How does a small antibody domain hold a surface that is both greasy and acidic? Valines, leucines, an isoleucine and phenylalanines on the target invite nonpolar packing, while glutamates and aspartates among them call for hydrogen bonds or positive charge. A binder has to serve both demands at once, often within a single loop.

The target is a DUF4251 domain-containing protein from the bacterium Christiangramia aestuarii, and the binder is a nanobody. Every structure and every verdict below is computed; no measured affinity supports any of them.

Target sequence: MYRSRFQNFIFKYIFFLSGLLLLNSCGGSKNNMEQEDFNELSQLVESGKFEIENTWAIPLGGGNINLIGNPNSIEIMGDSVEVYLPYFGVRQSGGSYDGEAGIKLKDKIRNLKVDEDPTKGKIDFKFETSQNTENLNFIISLYSNNKARTQVISSQRTSISYDGIISKLEKN

Starting nanobody: QVQLVETGGGLVQPGGSLRLSCTASGFTFQFYMMTWYRQAPGKQRELVAVISPYFGRTNYTDSVRGRFTISRDNTKNMVYLQMNSLKPEDTAVYYCNVEGSSSWGQGTQVTVSS

The predicted pose of the binder on its target:
């Protein structure tokens, strides 16, 4: 009596699970997950509150630098940006006599361009900022796996790229 | 200061059309989701339509879907509501707003009456 009930329950449970596994093996479920990942990325970008933390710096001349353990960020909040990035490369013009090693600024975003390509799962987020006399162009490529590639083009220093991760900004 | 000015309301017969306009200032318009709300007498303010800032994605409350169209012009800092096939139950004061703002305009009256 006790074993019979237990065996029937296990058999029904196993049969139900087997049916679910067969349904989940459909190729259509992979496409739906890719669309949902891109929709989540798109919603994050359109919220206007996100951050990028980088794990690699990629100087123009090569020699990639691991940034794990080195605090860095690009924070977007509405029309405002806050940047704290280590810099590796060459200063070609301008700057202070003392020299500033990194990119550290808090500014308004200018000349914003945001483009999406859903078929590639990609969003381009491009803008201009400045600090003192240095003009900076940010070209940020965002992917539905939350990877981010940021190119920084400077009026005074050689360009540099960063590889990182986009996430939600929890600041109010 | 966020400022929102709604225009284009009026009296119209059932089945008619109106186009509402909203002029926005005091914030960087292109960065923010814009909404239309309406409030009928004695009723709570209700959402009508939304439009996203970058990709122009729209959504509508069910009672207006297929009849109303929200649009925006980021170069003019304007949001619009094209209202077609108007019904007496669309009678309300219409307001635009920006996501996260507690500032409201005076609204524009829409009256649909035979």
């Amino acid at each position: 009596m006790y074993r019979s009930r237990f065996q029937n329950f296990i058999f029904k449970y196993i049969f139900f699970l087997s049916g679910l596994l067969l349904l989940n093996s459909c190729g259509g479920s992979k496409n739906n997950m890719e669309q949902e990942d891109f929709n989540e990325l798109s919603q994050l970008v359109e919220s206007g509150k996100f951050e990028i933390e980088n794990t690699w710096a990629i100087p123009l001349g090569g020699g990639n630098i691991n940034l794990i353990g080195n605090p860095n960020s690009i924070e977007i909040m509405g029309d405002s940006v806050e940047v704290y990035l280590p810099y590796f490369g060459v200063r070609q013009s301008g700057g202070s006599y003392d020299g500033e090693a990194g990119i550290k600024l808090k500014d308004k975003i200018r000349n914003l361009k945001v483009d999406e390509d859903p078929t590639k799962g990609k969003i381009d987020f491009k803008f201009e900022t400045s600090q003192n006399t240095e003009n900076l162009n940010f070209i940020i490529s965002l992917y539905s796996n939350n990877k981010a590639r940021t190119q920084v083009i400077s009026s005074q220093r050689t360009s540099i790229s960063y590889d990182g991760i986009i996430s939600k900004l929890e600041k109010n | 200061q966020v400022q929102l000015v709604e225009t284009g309301g009026g009296l119209v017969q059932p089945g008619g059309s109106l186009r509402l306009s909203c002029t926005a200032s005091g914030f960087t318009f292109q960065f923010y989701m814009m909404t239309w709300y309406r409030q009928a007498p004695g009723k709570q303010r209700e959402l009508v339509a939304v439009i996203s800032p970058y990709f122009g994605r729209t959504n509508y409350t069910d009672s207006v879907r297929g009849r109303f169209t929200i649009s925006r012009d980021n170069t003019k800092n304007m949001v619009y509501l094209q209202m077609n096939s108007l019904k007496p139950e669309d009678t309300a004061v219409y307001y635009c707003n920006v996501e996260g703002s507690s500032s409201w305009g005076q609204g524009t009256q829409v009256t649909v009456s035979s």

Binder residues are numbered sequentially along the chain shown. In the starting model, two loops do the work. From CDR1, T28 hydrogen-bonds to the target's D79, while F31 and Y32 lie against the stretch around G78. From CDR2, Y54 and F55 cover nonpolar residues such as the target's V114, S52 hydrogen-bonds to E46, and R57 forms salt bridges with E46 and E116.

## Lysine at position 57

R57 sits in CDR2, facing two target glutamates. What changes if the positive charge stays but the side chain becomes lysine, R57K?

The modelled interface improves, and K57 is carried forward. R57 hydrogen-bonds to the target's S42 and pairs with both E46 and E116; K57 keeps the S42 bond and the E116 salt bridge but gives up the one to E46. The binder also shifts in its pose. Fewer listed contacts with a better verdict is a puzzle that the contacts themselves don't solve.

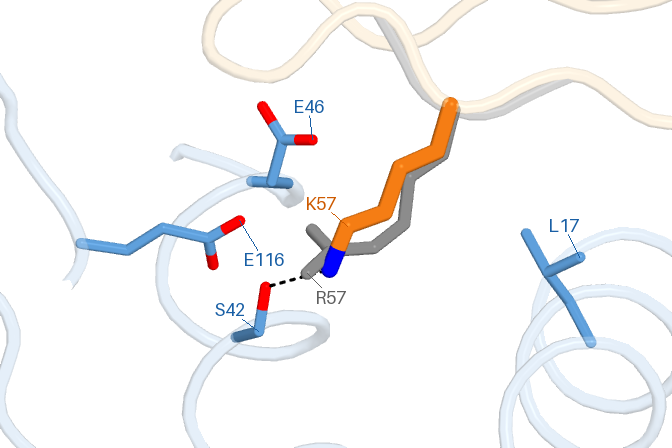
R57K, with the old side chain in gray, the new one in orange and the target's L17, S42, E46 and E116 in blue; the old binder is laid onto the new pose. Dashes in these pictures mark polar contacts in a single prediction; the description keeps to bonds found in a majority of the models.

## Histidine at position 57

If lysine is acceptable here, is histidine? The substitution is K57H, made on the best design so far.

This variant is expected to be a weaker binder, so K57 stays. H57 still hydrogen-bonds to the target's E116, but the salt bridge is gone, and so is the bond to S42. The pose moves too. A likely reason is charge: histidine is mostly neutral near physiological pH, so it answers a glutamate less firmly than lysine does.

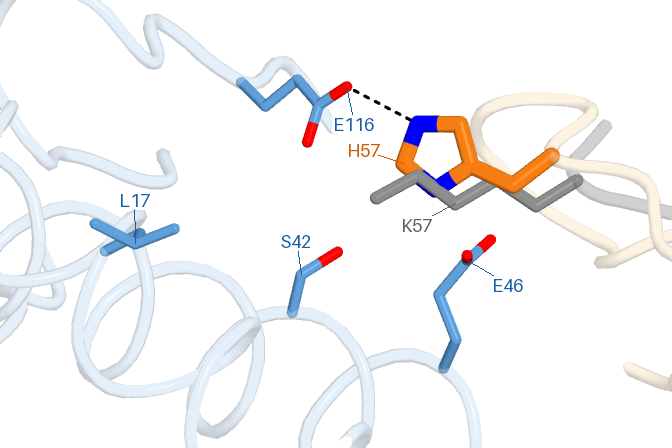
K57H beside the target's L17, S42, E46 and E116.

## Tryptophan at position 55

F55, also in CDR2, touches the target's E46, V114, D115, E116 and I123, and its backbone hydrogen-bonds to E46. Would a larger aromatic ring, F55W, serve as well?

By the model, the variant is far less likely to bind, and F55 is kept. No reliable arrangement emerges for W55, so its new contacts can't be read. Since tryptophan is also aromatic and largely nonpolar, its extra size is the natural suspect.

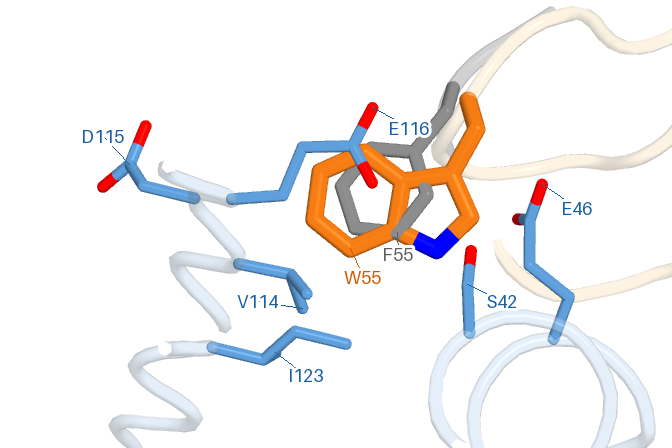
F55W laid onto the earlier design's pose, near the target's S42, E46, V114, D115, E116 and I123.

## Leucines at positions 31 and 55

What if both phenylalanines become leucine, F31L/F55L? The side chains remain nonpolar but lose their rings.

The pair falls far behind in the prediction, and neither substitution is retained. In the best design so far, F31 in CDR1 rests against the target's G78, D79, I109 and L112, while F55 covers the E46 to I123 patch. The variant's pose is too uncertain to show what replaces those contacts. Losing two aromatic rings may cost packing surface, but this test can't divide the blame.

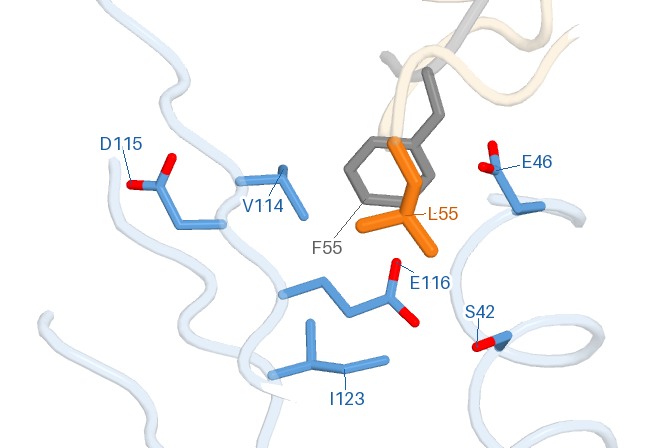
The F55L part of the variant, with the target's S42, E46, V114, D115, E116 and I123.

## Arginine at position 59

N59 lies at the far end of CDR2 and has no lasting contact with the target. Can a long, charged side chain find one, as N59R?

The substitution is predicted to weaken binding, and N59 remains. R59 makes no lasting contact either, although the whole pose shifts. The contacts offer no explanation for the loss. They do remind us that a residue outside the interface isn't necessarily free to change.

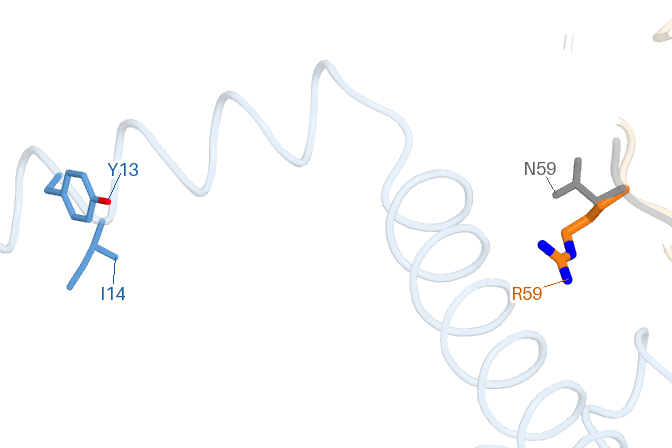
N59R, drawn with the target's Y13 and I14.

## Histidine at 53, lysine at 55

The target's surface here is acidic, so why not offer it more basic groups? The variant P53H/F55K changes two CDR2 neighbors together.

The modelled interface deteriorates sharply, and the best design so far is unchanged. P53 had been lying against the target's E46, and F55 against both acidic and nonpolar residues. With no dependable pose, the new contacts are unknown. Lysine could attract the glutamates yet suit V114 and I123 poorly, but the two substitutions came together and neither can be singled out.

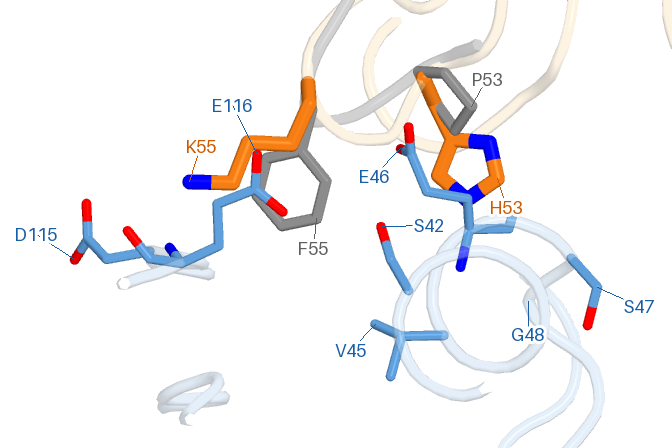
P53H/F55K laid onto the earlier design's pose, near the target's S42, V45, E46, S47, G48, D115 and E116.

## Arginine at position 55

Now the same idea in isolation: what does a positive charge do at position 55 by itself, as F55R?

It is expected to make a much weaker binder, and F55 stays in place. The model can't position the variant with confidence, so we see only what is at stake: the contacts with the target's E46, V114, D115, E116 and I123. Three of those five are acidic, yet charge attraction doesn't rescue the variant. The probable reason is that arginine is a poor substitute for a nonpolar ring beside V114 and I123.

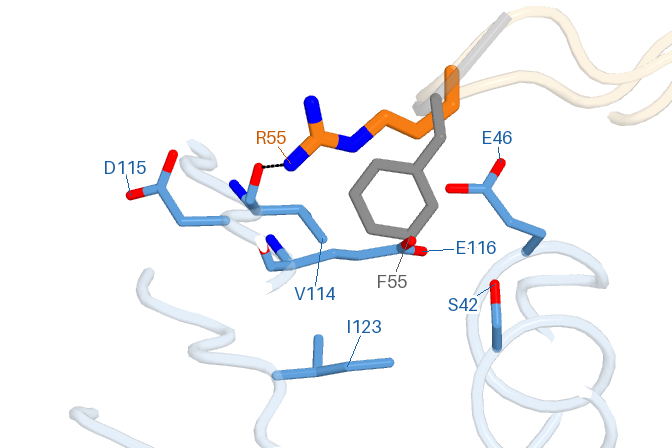
F55R with the target's S42, E46, V114, D115, E116 and I123.

## Tyrosine at 52, leucine at 55

S52 is a small CDR2 residue that touches the target's E46 and hydrogen-bonds to it. What if it becomes a large aromatic while its neighbor loses its ring, S52Y/F55L?

The variant comes out far behind in the prediction and is set aside. Its pose is unreliable, so the fate of the E46 contacts can't be followed. Tyrosine's bulk may be hard to fit where serine was, but F55L changes at the same time, and the result belongs to the pair.

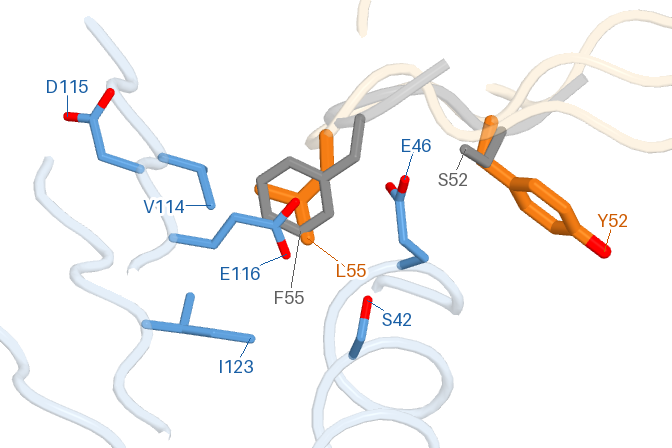
S52Y/F55L near the target's S42, E46, V114, D115, E116 and I123.

## Asparagine at 52, glutamate at 97

Does a modest polar enlargement at 52 fare differently when CDR3 also gains a negative charge? The variant is S52N/N97E.

Binding is predicted to weaken greatly, and both original residues stay. S52 had its hydrogen bond to the target's E46, whereas N97 had no lasting target contact. Once again the pose can't be trusted. An added glutamate could be unwelcome near an acidic site, but that is only a suspicion, and the two effects aren't separated.

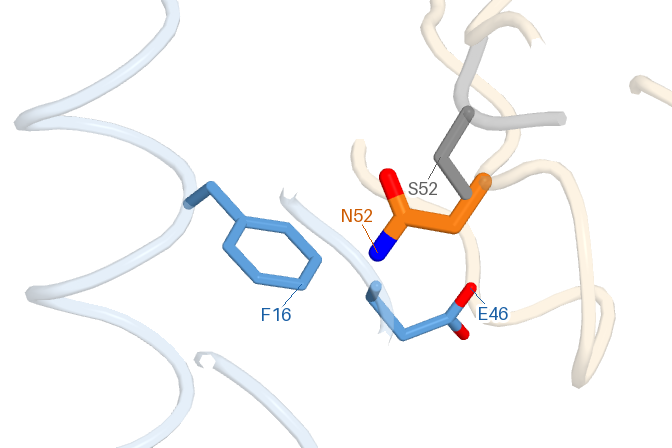
The S52N part of the variant, with the target's F16 and E46.

## Alanine at position 32

In the best design so far, Y32 of CDR1 lies against the target's G78 and hydrogen-bonds to D79, both to its side chain and to its backbone. How much does that matter if the side chain is cut back, Y32A?

The model rates this variant less likely to bind, so Y32 is kept. A32 has no lasting contact with the target, the pose shifts, and S52 no longer packs against E46. The simplest reading is that alanine has neither the hydroxyl group nor the ring needed to replace what tyrosine was doing.

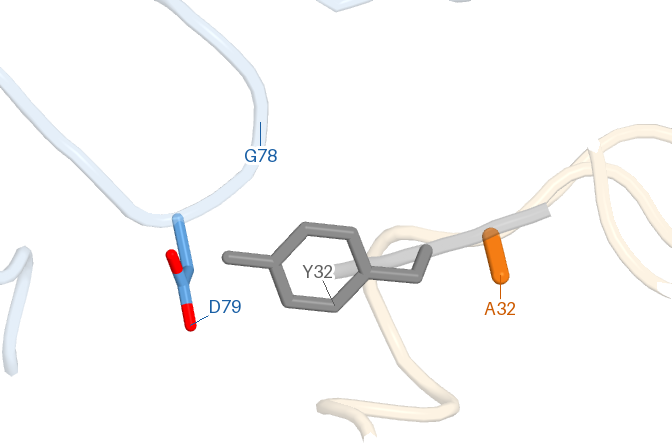
Y32A beside the target's G78 and D79.

## Leucine at position 55

Leucine at 55 has appeared only in company. What does F55L do alone?

It comes out behind in the prediction, though not by the wide margin seen in the two pairs, and F55 stays. L55 keeps its backbone hydrogen bond to the target's E46 and still touches E46, V114 and E116, but contact with D115 and I123 disappears. The pose shifts, and K57 loses its bond to S42. Leucine is nonpolar but smaller and without a ring, which probably explains the thinner coverage.

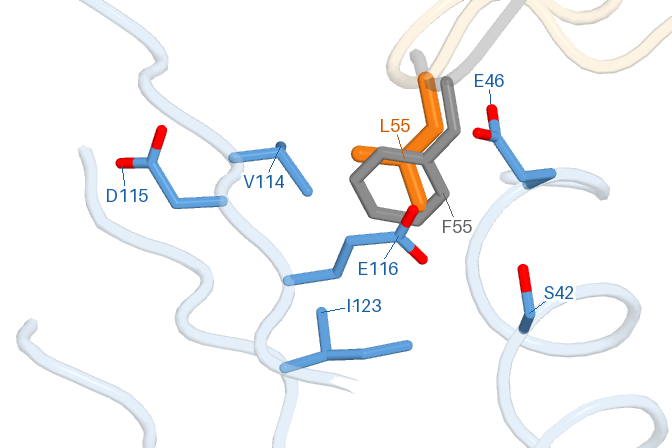
F55L with the target's S42, E46, V114, D115, E116 and I123.

## Glycine at position 52

S52 hydrogen-bonds to the target's E46. What happens when its side chain is removed altogether, S52G?

The variant is expected to be a stronger binder, and G52 joins the best design so far. G52 itself keeps only a marginal contact with E46, but its neighbors gain as the pose shifts: M33 now packs against E46, F55 reaches V45, and the backbone of K57 hydrogen-bonds to E46. Perhaps the smaller residue lets the others come closer, a trade of one direct bond for several contacts nearby.

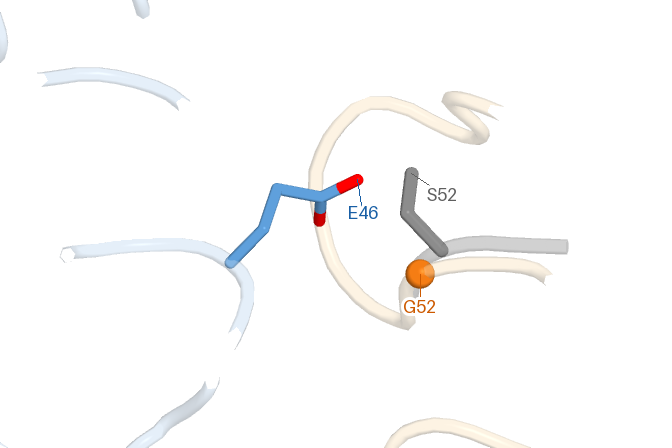
S52G beside the target's E46.

## Tyrosine at position 99

E99 in CDR3 has no lasting target contact. Can an aromatic side chain, E99Y, put that loop to work?

It does find partners, yet the modelled interface deteriorates, and E99 remains. Y99 packs against the target's F6 and I10, while M33, T35 and L47 all gain contact with F9. In the shifted pose, however, M33 and Y54 lose their packing against E46. The new nonpolar contacts seem not to repay that loss.

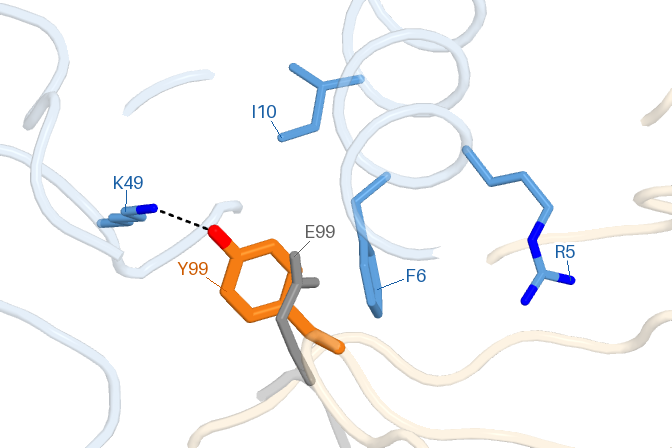
E99Y near the target's R5, F6, I10 and K49.

## Glutamate at position 100

The next CDR3 residue, G100, is also without a lasting contact. Does a negative charge there, G100E, help?

The prediction hardly moves, and G100 is kept. E100 comes only marginally near the target's R5, an oppositely charged partner. The pose shifts, bringing L47 and V50 against F15, and V50 against F16 as well. The contact with R5 is probably too slight to count for much, and the other additions don't lift the verdict.

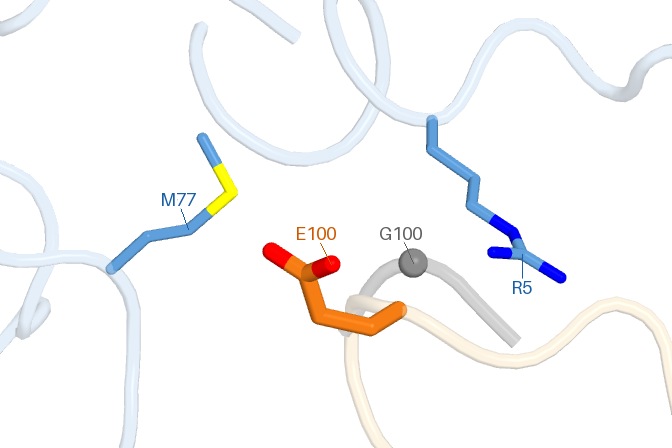
G100E with the target's R5 and M77; the old binder is laid onto the new pose.

## Tyrosine at position 28

T28, in CDR1, touches the target's D79 and hydrogen-bonds to it. Would a larger side chain that also carries a hydroxyl, T28Y, do the same?

This substitution is predicted to weaken binding, and T28 stays. Y28 still packs against D79 but loses the hydrogen bond, and Y54 in CDR2 gives up its contacts with V45 and F125. Tyrosine's bulk is the likely difficulty, since a hydroxyl is present in both residues.

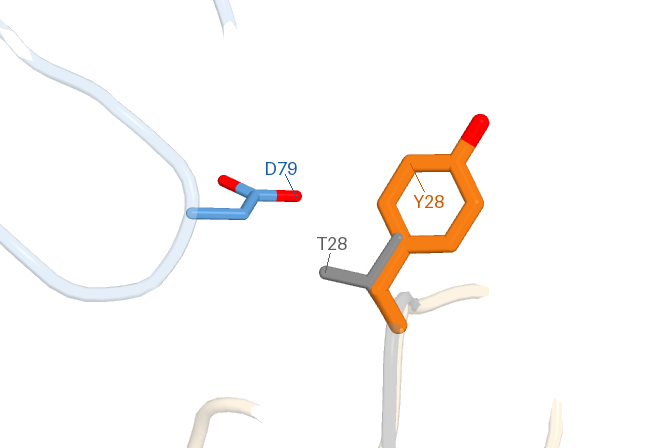
T28Y beside the target's D79.

## Asparagine at 28, proline at 33

Can a smaller polar residue hold D79 while CDR1 also changes at M33, which packs against the target's E46 and S47? The variant is T28N/M33P.

It comes out ahead in the prediction, and both substitutions are carried forward. N28 retains the packing and the hydrogen bond to D79, as a compact polar side chain plausibly can. P33 keeps its contact with S47 but loses the one with E46. Nothing in these contacts accounts for the gain, and neither substitution can claim it alone.

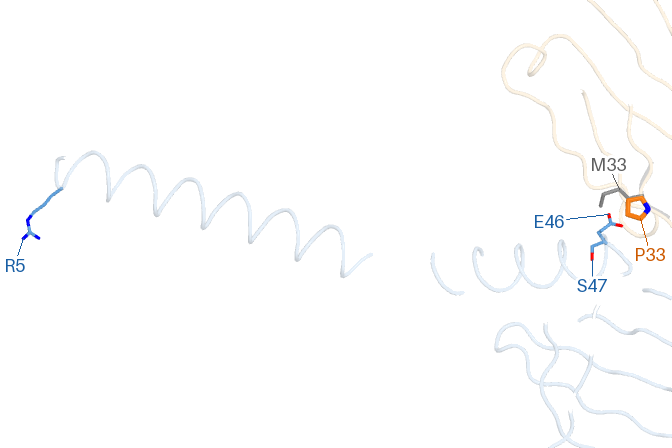
The M33P part of the variant, with the target's R5, E46 and S47.

## Valine at 33, arginine at 54

Y54 in CDR2 spans the target's V45, E46, L112, V114 and F125, and its backbone hydrogen-bonds to E46. What follows if it becomes arginine while position 33 turns to valine, P33V/Y54R?

The variant is expected to be a much weaker binder, and the best design so far stands. No trustworthy pose shows where V33 or R54 would go. Placing a charge among so many nonpolar neighbors is a plausible cause, but P33V was changed too, so the verdict can't be pinned on Y54R.

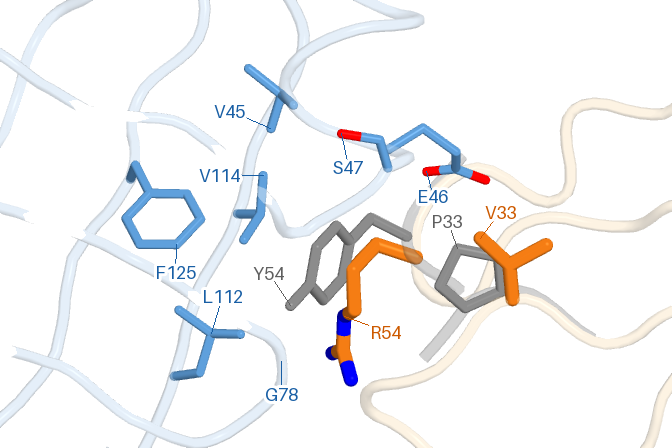
P33V/Y54R near the target's V45, E46, S47, G78, L112, V114 and F125.

## What this target wants from a binder

The overall best design carries T28N, M33P, S52G and R57K, and it is predicted to bind far more strongly than the starting nanobody.

Final nanobody: QVQLVETGGGLVQPGGSLRLSCTASGFNFQFYPMTWYRQAPGKQRELVAVIGPYFGKTNYTDSVRGRFTISRDNTKNMVYLQMNSLKPEDTAVYYCNVEGSSSWGQGTQVTVSS

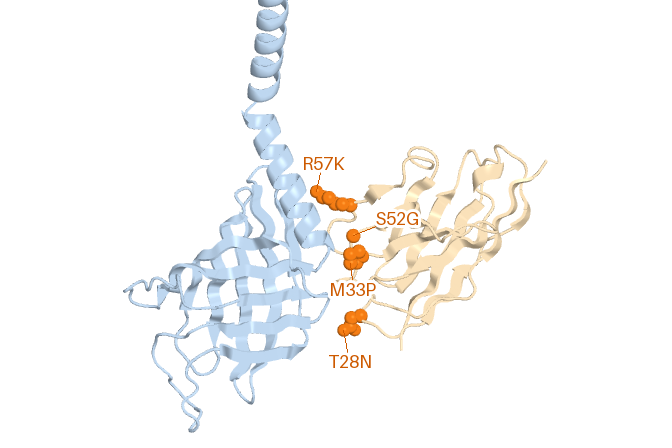
The whole final complex, with the target in pale blue, the binder in pale orange and the side chains that differ from the start as orange spheres.

What do the predictions favor? Above all, phenylalanine at 55, in contact with V45, V114 and I123 as well as the acidic residues around them. Tryptophan, leucine and arginine each fare worse there alone, and lysine does so alongside P53H. An acidic surface is no reason to swap a well-packed ring for a charge.

Positive charge belongs at 57, where lysine pairs with E116; it is preferred to arginine, and histidine falls short. At 32, tyrosine is worth keeping over alanine for its contacts with G78 and D79. At 28, a compact polar residue suits D79: threonine and asparagine both hold the hydrogen bond, while tyrosine loses it.

At 52, glycine is favored over serine. Larger residues there look risky, though they were tried only with other substitutions. The same doubt covers F31 and Y54, whose broad contacts argue for keeping the aromatic rings, and proline at 33, whose own share of the gain is unknown.

Finally, avoid judging a substitution by its new contacts alone. Y99 gains several and still falls behind, while R59 gains none and does too. The predictions favor protecting the CDR1 and CDR2 contacts around E46, D79 and E116 before reaching for new ones.